# Side-chain replacements in a minibinder against a bacterial PIN domain-containing protein

The site on this bacterial PIN domain-containing protein posed a problem of mixed chemistry. Aromatic and aliphatic side chains lay alongside charged ones, so a binder had to cover nonpolar surface while leaving polar groups paired or in water.

Target sequence: MKLLLDTHVLLWWHNEPSRLSESAHEAISNFDNEIFLSVVNGWEVQIKAQLGKLTLSKPLSVILEQEQATNDFRLLPVTMAHVLALDLFPLHHRDPFDRLLVAQVHQEEMTLVTHDPKLSAYAVPLLW

Starting binder, 64 residues: NPLTDEERAELQDSAEILDRMILSGKFIRDNPPLLKEMETQREAGVALIAWLKRTKAAVEEALQ

Co-folded model of the target and the binder:
Amino acid sequence: MKLLLDTHVLLWWHNEPSRLSESAHEAISNFDNEIFLSVVNGWEVQIKAQLGKLTLSKPLSVILEQEQATNDFRLLPVTMAHVLALDLFPLHHRDPFDRLLVAQVHQEEMTLVTHDPKLSAYAVPLLW
Amino acid sequence: NPLTDEERAELQDSAEILDRMILSGKFIRDNPPLLKEMETQREAGVALIAWLKRTKAAVEEALQ
């Protein structure tokens, strides 16, 4: 499976894996799955840290480097196809980062690993 | 359906986030902070900024 992590799932996986569901932890640990992180995750961290809504104990670049080296996590850029897909998803959830991730998951035929129940309003594969 | 207090706070948070994303979006369009491959995504960056501005306008309308 191709799995895209939302930002909280990445941070829990890296720092607090006991906060993941059993299914999410097993899926991310499974070497047959391809694990992706989006530039949208980095953008979310940057913005929310600026707003005081999120705190990291180490730079995000260090976290990403470690997960790429240890677990072969892959980075996903934002493409024109992803941007064009944004118009397919109505405003059920008002967080713009989540809408970008949903558009990427749709376009890349991935599964989004997330604990957020509001994302169930979108017609994309979710894992938790 | 009138906005609950929670829905209003959520929309206000989204408007603030969208302001910051529009401001930083030019940087990601030209020099993405995480991925150098996004340096070649200028057209996608232009379209993304336009979408962010439309989304912000929709959020502001909903808050009225």
């Amino acid at each position: 499976m191709k799995l895209l992590l939302d930002t909280h799932v990445l941070l829990w996986w890296h720092n607090e894996p006991s906060r993941l569901s059993e299914s999410a932890h097993e899926a991310i640990s499974n070497f047959d799955n391809e694990i992706f992180l989006s530039v949208v995750n980095g953008w979310e961290v940057q913005i929310k840290a600026q707003l005081g809504k999120l705190t990291l104990s180490k730079p995000l670049s260090v976290i990403l480097e470690q997960e790429q080296a240890t677990n072969d996590f892959r980075l996903l850029p934002v493409t024109m196809a992803h941007v064009l897909a944004l118009d397919l998803f109505p405003l059920h959830h008002r967080d713009p980062f989540d809408r970008l991730l949903v558009a990427q998951v749709h376009q890349e035929e991935m599964t989004l690993v997330t604990h957020d129940p509001k994302l169930s309003a979108y017609a994309v594969p979710l894992l938790w | 359906n009138p906005l609950t207090d929670e829905e209003r706070a959520e929309l206000q948070d989204s408007a603030e986030i969208l302001d910051r994303m529009i401001l930083s979006g030019k940087f990601i369009r030209d020099n993405p902070p995480l991925l150098k491959e996004m340096e070649t995504q200028r057209e996608a960056g232009v379209a993304l900024i336009a979408w962010l501005k439309r989304t912000k306008a929709a959020v502001e309308e909903a808050l009225q």

All structures and binding outcomes described here were computed rather than measured. Each variant was made from, and compared with, the best design so far, called the reference.

## Helix 1 and its neighbours

Variant 1 combined M to L at position 21 and I to L at position 28, in helix 1, with L to V at position 34 in helix 2. Of the two designs, the reference was by far the better predicted binder. Binder M21 had rested against target W43, P96 and F97, binder I28 against target W43, and binder L34 against target L64. The variant could not be placed reliably on the target. All the replacements were nonpolar, suggesting that shape mattered at one or more of these positions.

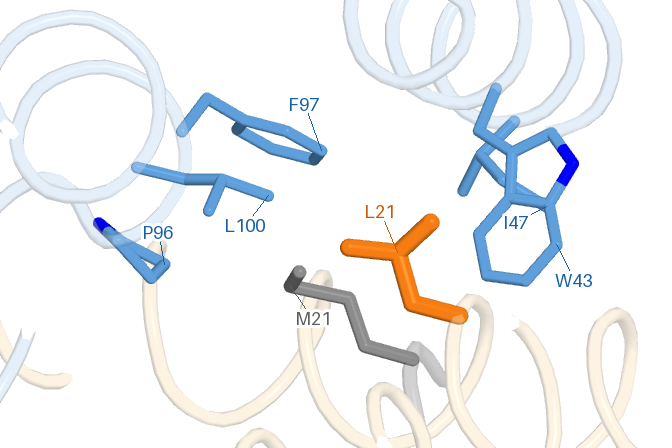
M to L at binder position 21, with the old side chain gray, the new one orange and target residues, including W43, P96 and F97, blue. Each close-up shows one of several predicted models, with close polar atoms joined by dashes; the text goes by what most predictions agree on, which may be fewer bonds.

Following L to D at position 23 in helix 1, variant 2 was predicted to bind about as well as the reference, which was retained. Neither side chain made a lasting contact with the target, so the added charge probably stayed in solvent.

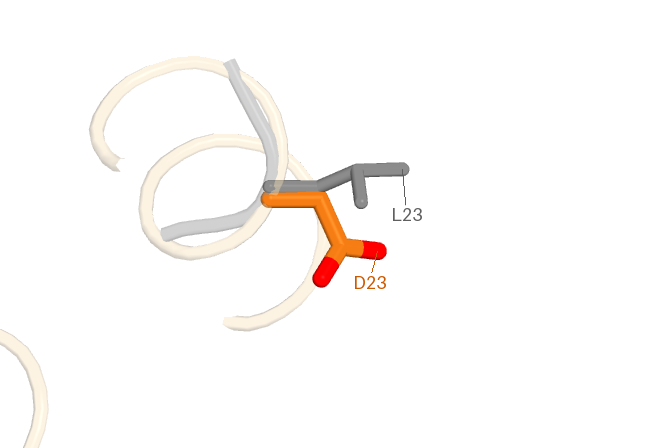
L to D at binder position 23, with no target residue near enough to be drawn.

## Helix 3

With E to S at position 43, variant 3 was expected to underperform the reference and was dropped. Glutamate and serine both only grazed target M80, so the contacts offered no explanation. Serine's lower helix propensity may have contributed.

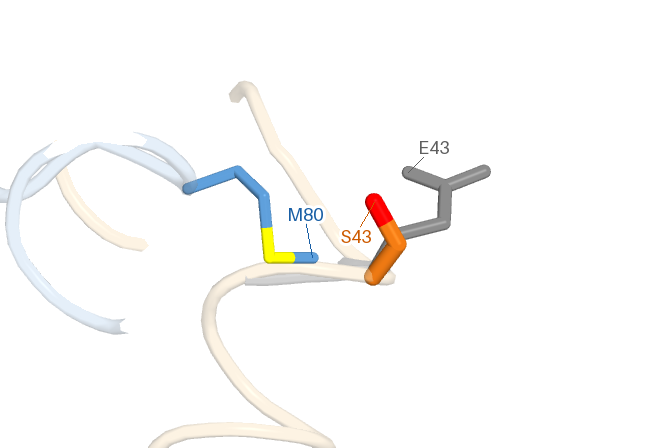
E to S at binder position 43, beside target M80.

Variant 4 carried V to A at position 59. Of the two designs, the variant was the better predicted binder, and it became the reference. Neither residue engaged the target steadily, but elsewhere binder F27, N31 and L48 gained packing against target W43, S61 and V78, respectively. Alanine is smaller than valine and better suited to a helix, and it may have let the binder settle differently.

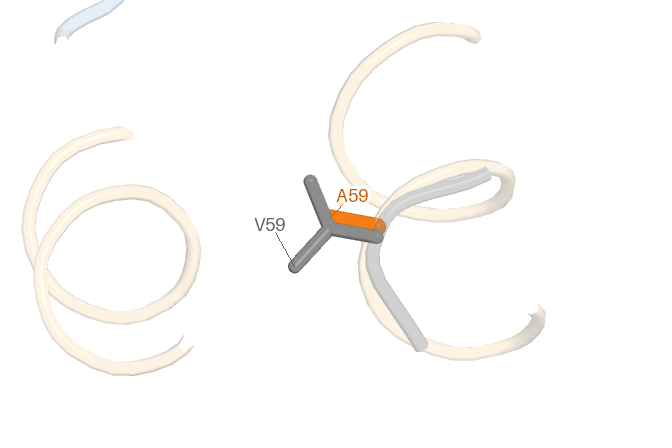
V to A at binder position 59, with no target residue within drawing distance.

## The surface around target W43, V78 and P96

Following S to I at position 14 (helix 1), E to F at position 39 (helix 2) and K to Q at position 53 (helix 3), variant 5 was predicted to bind far better than the reference. Binder S14 had hydrogen-bonded to the backbone of target R94, whereas I14 packed against that residue. Binder F39 reached target W43, where glutamate had found no regular partner, and position 53 remained out of steady contact.

Binder S24 also gained packing with target W43, and binder T40 with target P77, while binder M38 formed a main-chain hydrogen bond with target V78. Some packing was lost, including that of binder F27 and N31. Added nonpolar burial and backbone pairing plausibly explained the gain, although no replacement was tested alone. All three were carried forward with A59 as the new reference.

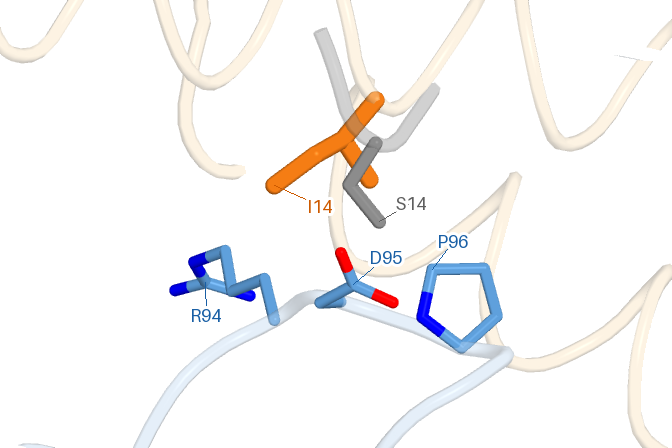
S to I at binder position 14, with target R94, D95 and P96.

With L to M at position 11 (helix 1), M to R at position 38 (helix 2) and L to I at position 48 (helix 3), variant 6 was expected to fall far short of the reference, which stood. Binder M11 still lay against target R94. Binder R38, however, only brushed target V39 and P77, giving up methionine's packing with V39 and its backbone bond to target V78, which passed to binder F39. Binder I48 kept target W43 and V83 but exchanged L100 for V78. A charge beside nonpolar surface, or altered branching at position 48, could have been responsible.

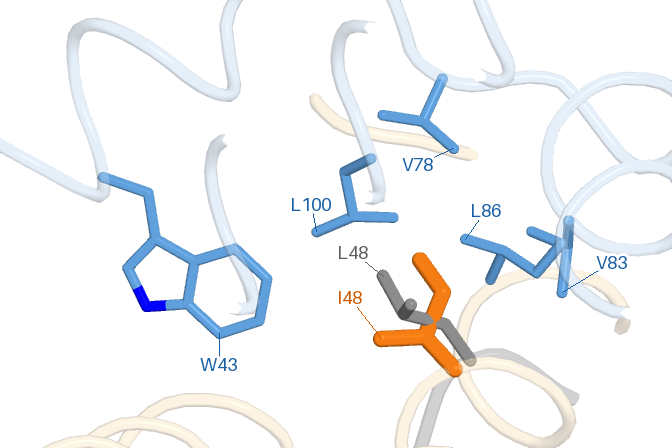
L to I at binder position 48, among target W43, V78, V83, L86 and L100.

Variant 7 combined L to F at position 18 and M to I at position 21, both in helix 1, with L to I at position 48. Between it and the reference, the prediction strongly favored the reference. Binder F18 stayed on target P96, binder I21 traded P96 for target I47, and binder I48 again lost target L100. Contacts shifted along helix 1, and the salt bridge from binder D13 to target K53 disappeared. The bulkier or β-branched side chains may have displaced the helix.

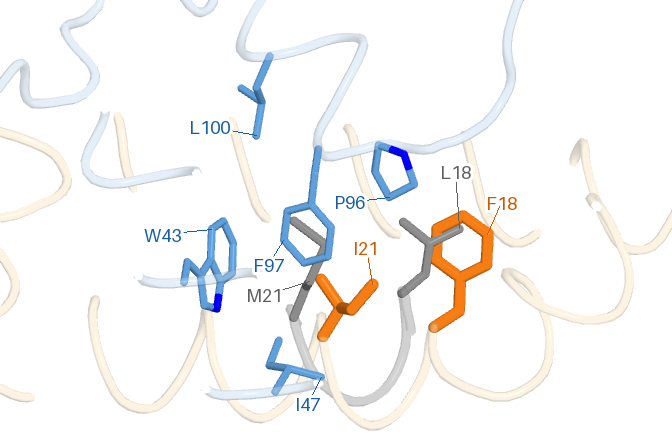
M to I at binder position 21 and L to F at position 18, with target W43, I47, P96 and F97.

Following I to V at position 17 and I to L at position 28 in helix 1, and E to R at position 37 in helix 2, variant 8 was predicted to bind worse than the reference and was set aside. Binder V17 preserved the contact with target F97, and positions 28 and 37 had been marginal already. Elsewhere, binder F39 moved from target W43 to V78, and the hydrogen bonding of binder T40 to V78 rearranged. Losing the aromatic pairing may have outweighed a new salt bridge between binder E16 and target K53.

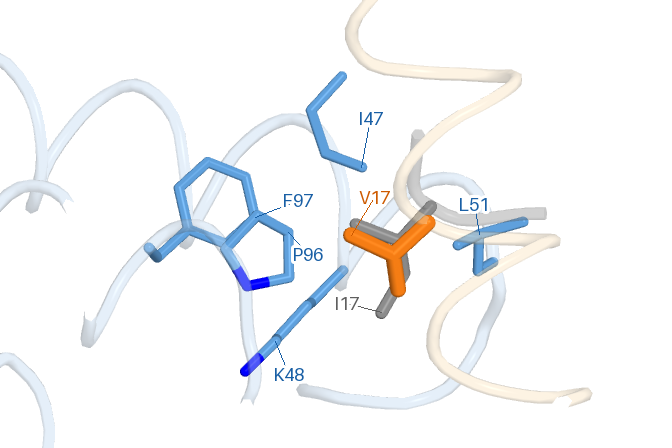
I to V at binder position 17, near target I47, L51, P96 and F97.

## The target loop from P77 to T79

With M to P at position 38 in helix 2, variant 9 was expected to bind far more weakly than the reference, and it was not kept. The packing against target V39 and the backbone bond to target V78 both vanished, as did the packing of binder S24 against target W43. Proline has no amide hydrogen, restricts the backbone and lacks methionine's reach, any of which could have disturbed this segment.

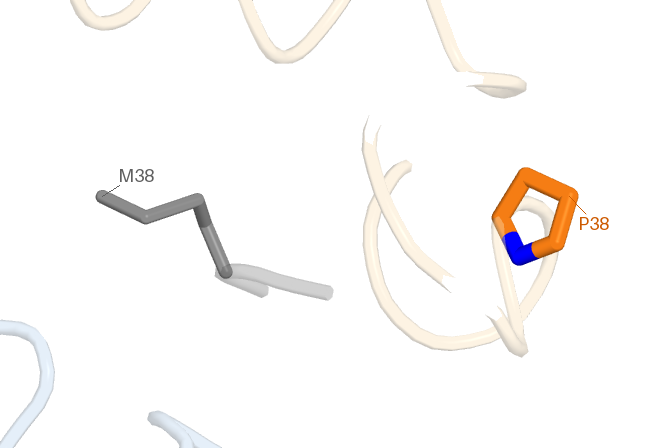
M to P at binder position 38, with the old binder overlaid on the new pose and no target residue close enough to draw.

Variant 10 carried T to Y at position 40, in the loop after helix 2. Of the two designs, the reference remained the better predicted binder. Threonine had fitted against target P77 and T79 and hydrogen-bonded to the backbone of target V78, whereas tyrosine merely skimmed P77 and V78. Its ring probably held the hydroxyl too far out to serve the same role.

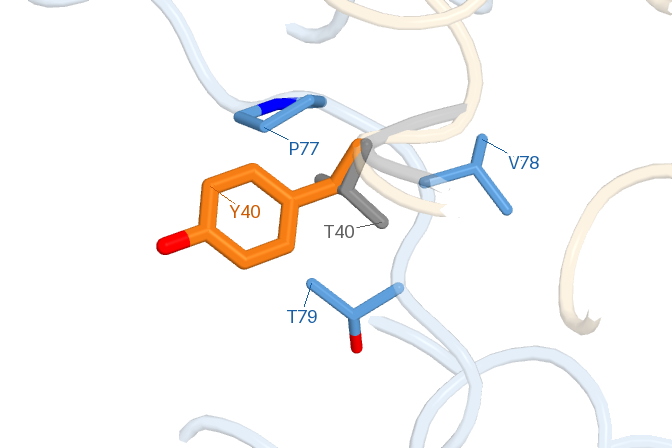
T to Y at binder position 40, alongside target P77, V78 and T79.

## The target-facing sides of helices 1 and 3

Following S to V at position 24, G to S at position 25 and L to F at position 48, variant 11 was predicted to bind far worse than the reference and was discarded. In helix 1, V24 still touched target W43 but could not make serine's hydrogen bond, and S25 lost glycine's faint contact with W43. In helix 3, F48 met target V40 in place of W43. Binder F39 also left W43, binder M21 left target P96, and binder E10 lost its salt bridge to target K118. The pattern suggested a poorer fit around the tryptophan.

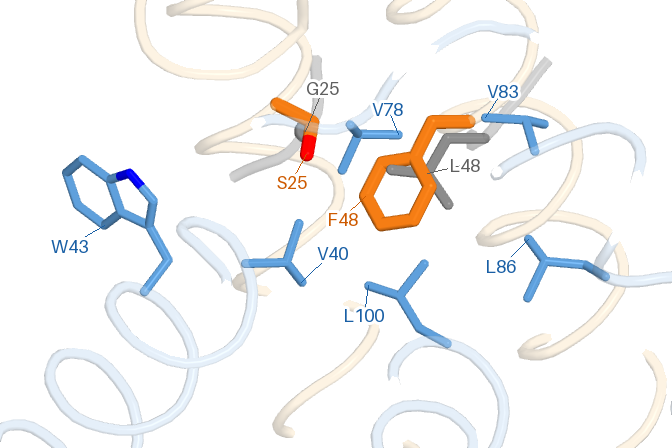
L to F at binder position 48 and G to S at position 25, with target V40, W43, V83 and L100.

With E to I at position 43, A to E at position 47 and A to L at position 58, all in helix 3, variant 12 was expected to trail the reference, which was kept. Binder I43 gained packing against target M80, binder E47 maintained alanine's contact with M80, and binder L58 had no steady partner. Binder L11 lost target R94. A carboxylate beside methionine may have cost more than the new packing returned, or removing E43 may itself have been unfavorable, as in variant 3.

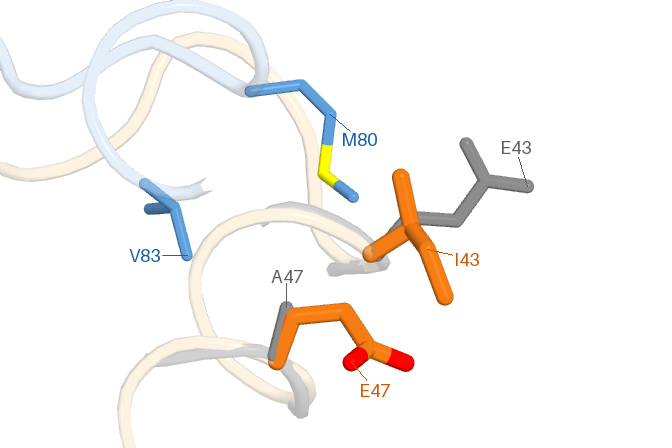
A to E at binder position 47 and E to I at position 43, beside target M80 and V83.

Variant 13 combined E to W at position 10 (helix 1), T to I at position 40 (loop) and W to L at position 51 (helix 3). The better predicted binder, by a wide margin, was the reference. Binder W10 lay against target H93 and R94, abandoning the salt bridge to target K118. Binder I40 lost the hydrogen bond to target V78, and binder L51 retained target L86 without spanning to P96 and R99 as tryptophan had. Any of these losses could have contributed.

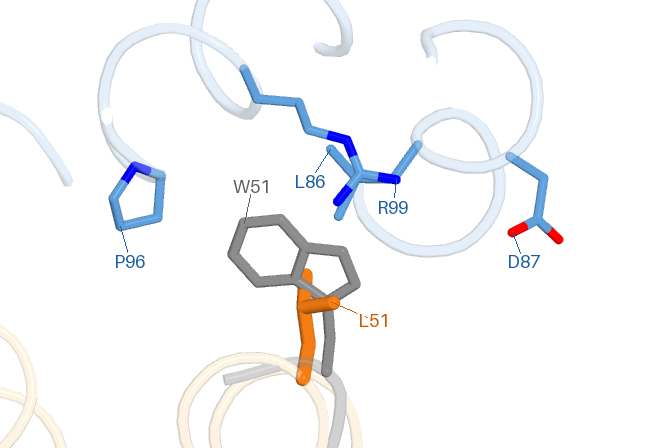
W to L at binder position 51, with target L86, D87, P96 and R99.

## The edge near target I47 and L51

Following E to L at position 16 and R to Y at position 20 in helix 1, and A to Y at position 58 in helix 3, variant 14 was predicted to bind about as well as the reference and did not replace it. Binder L16 still met target L51, and binder Y20 still met target I47 and L51, suggesting that the original charged residues had served mainly through their hydrocarbon portions. Binder Y58 reached target H92, while binder S24 lost its packing with target W43, so gains and losses may also have cancelled.

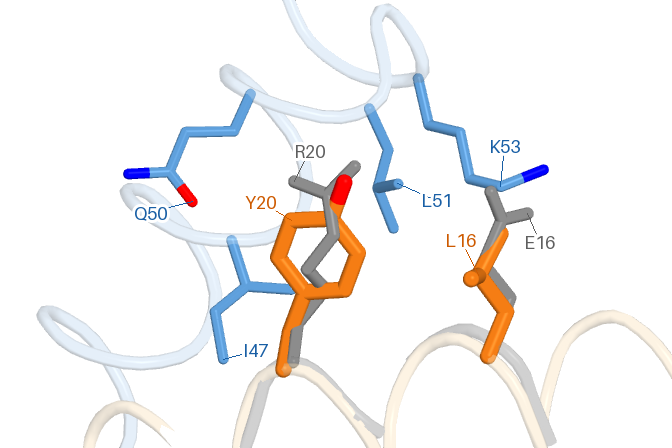
R to Y at binder position 20 and E to L at position 16, with target I47, Q50, L51 and K53.

With E to A at position 16 and L to E at position 18 in helix 1, and F to Q at position 39 in helix 2, variant 15 was expected to lag far behind the reference and was not adopted. The original residues had covered target L51, P96 and W43, respectively, but the variant yielded no dependable bound arrangement. Polar groups facing the proline and tryptophan rings were a plausible cause.

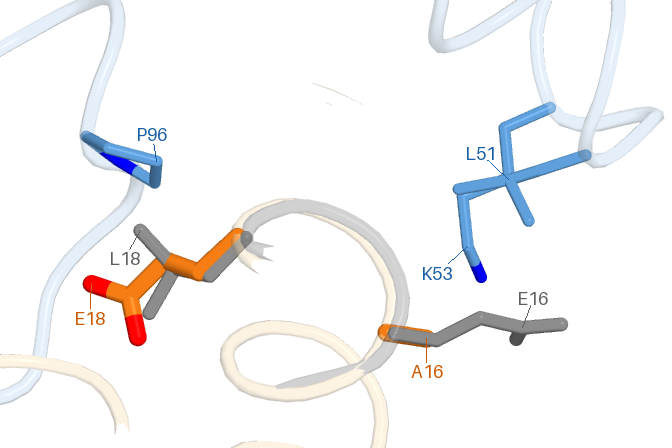
E to A at binder position 16 and L to E at position 18, with target L51, K53 and P96.

Variant 16 combined R to V at position 20 in helix 1 with E to V at position 43 and T to D at position 55 in helix 3. Of the two designs, the reference was much the better predicted binder. Binder R20 had lain across target I47 and L51, while binder E43 and T55 had only approached target M80 and R99, respectively. The variant's placement was too uncertain to assign contacts. Valine's short reach, or the low helix propensity of valine and aspartate, might have been responsible.

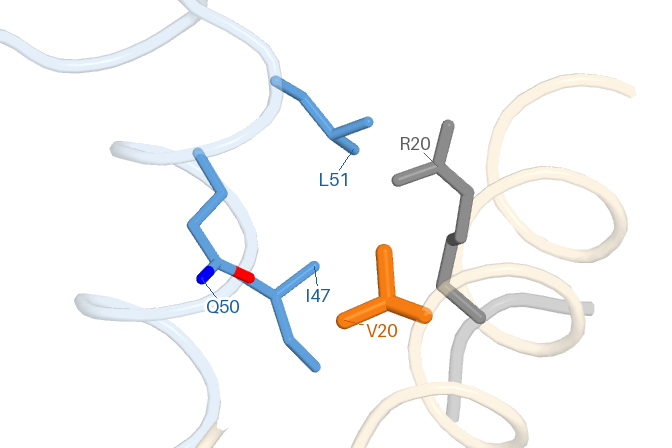
R to V at binder position 20, with target I47, Q50 and L51.

## The whole interface

The best design overall was variant 5, which differed from the start by I14, F39, Q53 and A59 and was predicted to bind far better, with a confidently modelled interface.

Final sequence: NPLTDEERAELQDIAEILDRMILSGKFIRDNPPLLKEMFTQREAGVALIAWLQRTKAAAEEALQ

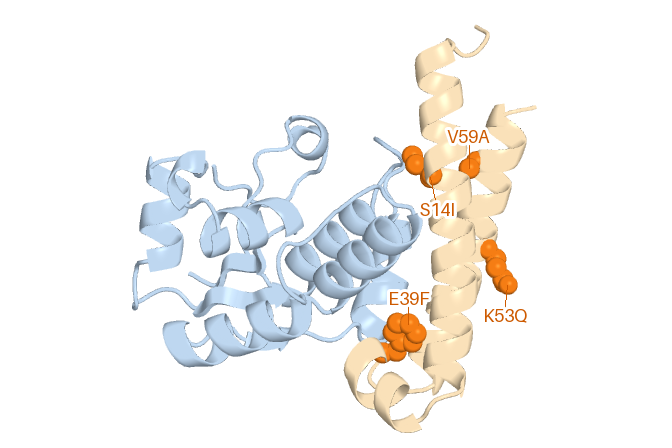
The final complex, with the target pale blue, the binder pale orange and side chains that differ from the start shown as orange spheres.

The predictions favored closely fitted nonpolar side chains over target W43, P96, F97 and their neighbours. On the binder, these were aliphatic I14, I17 and L18, flexible M21, aromatic F39, leucine at position 48 and a large ring at position 51, with S24 offering a hydrogen bond to target W43. Binder E10, D13 and R54 added salt bridges to target K118, K53 and D87, respectively. Most of these preferences rested on contacts or combined replacements. Single replacements supported methionine at position 38 and threonine at position 40, both bonded to the backbone of target V78, as well as glutamate at position 43 and alanine at position 59.

Binder position 23 tolerated a charge, and positions 16, 20 and 58 together accepted large, mostly nonpolar residues. The predictions disfavored proline at position 38 and a bulky ring at position 40. Less directly, they argued against reshaping positions 21 and 48, shrinking position 51, and placing polar or charged groups at positions 18, 38, 39 and 47, where the binder met nonpolar target surface.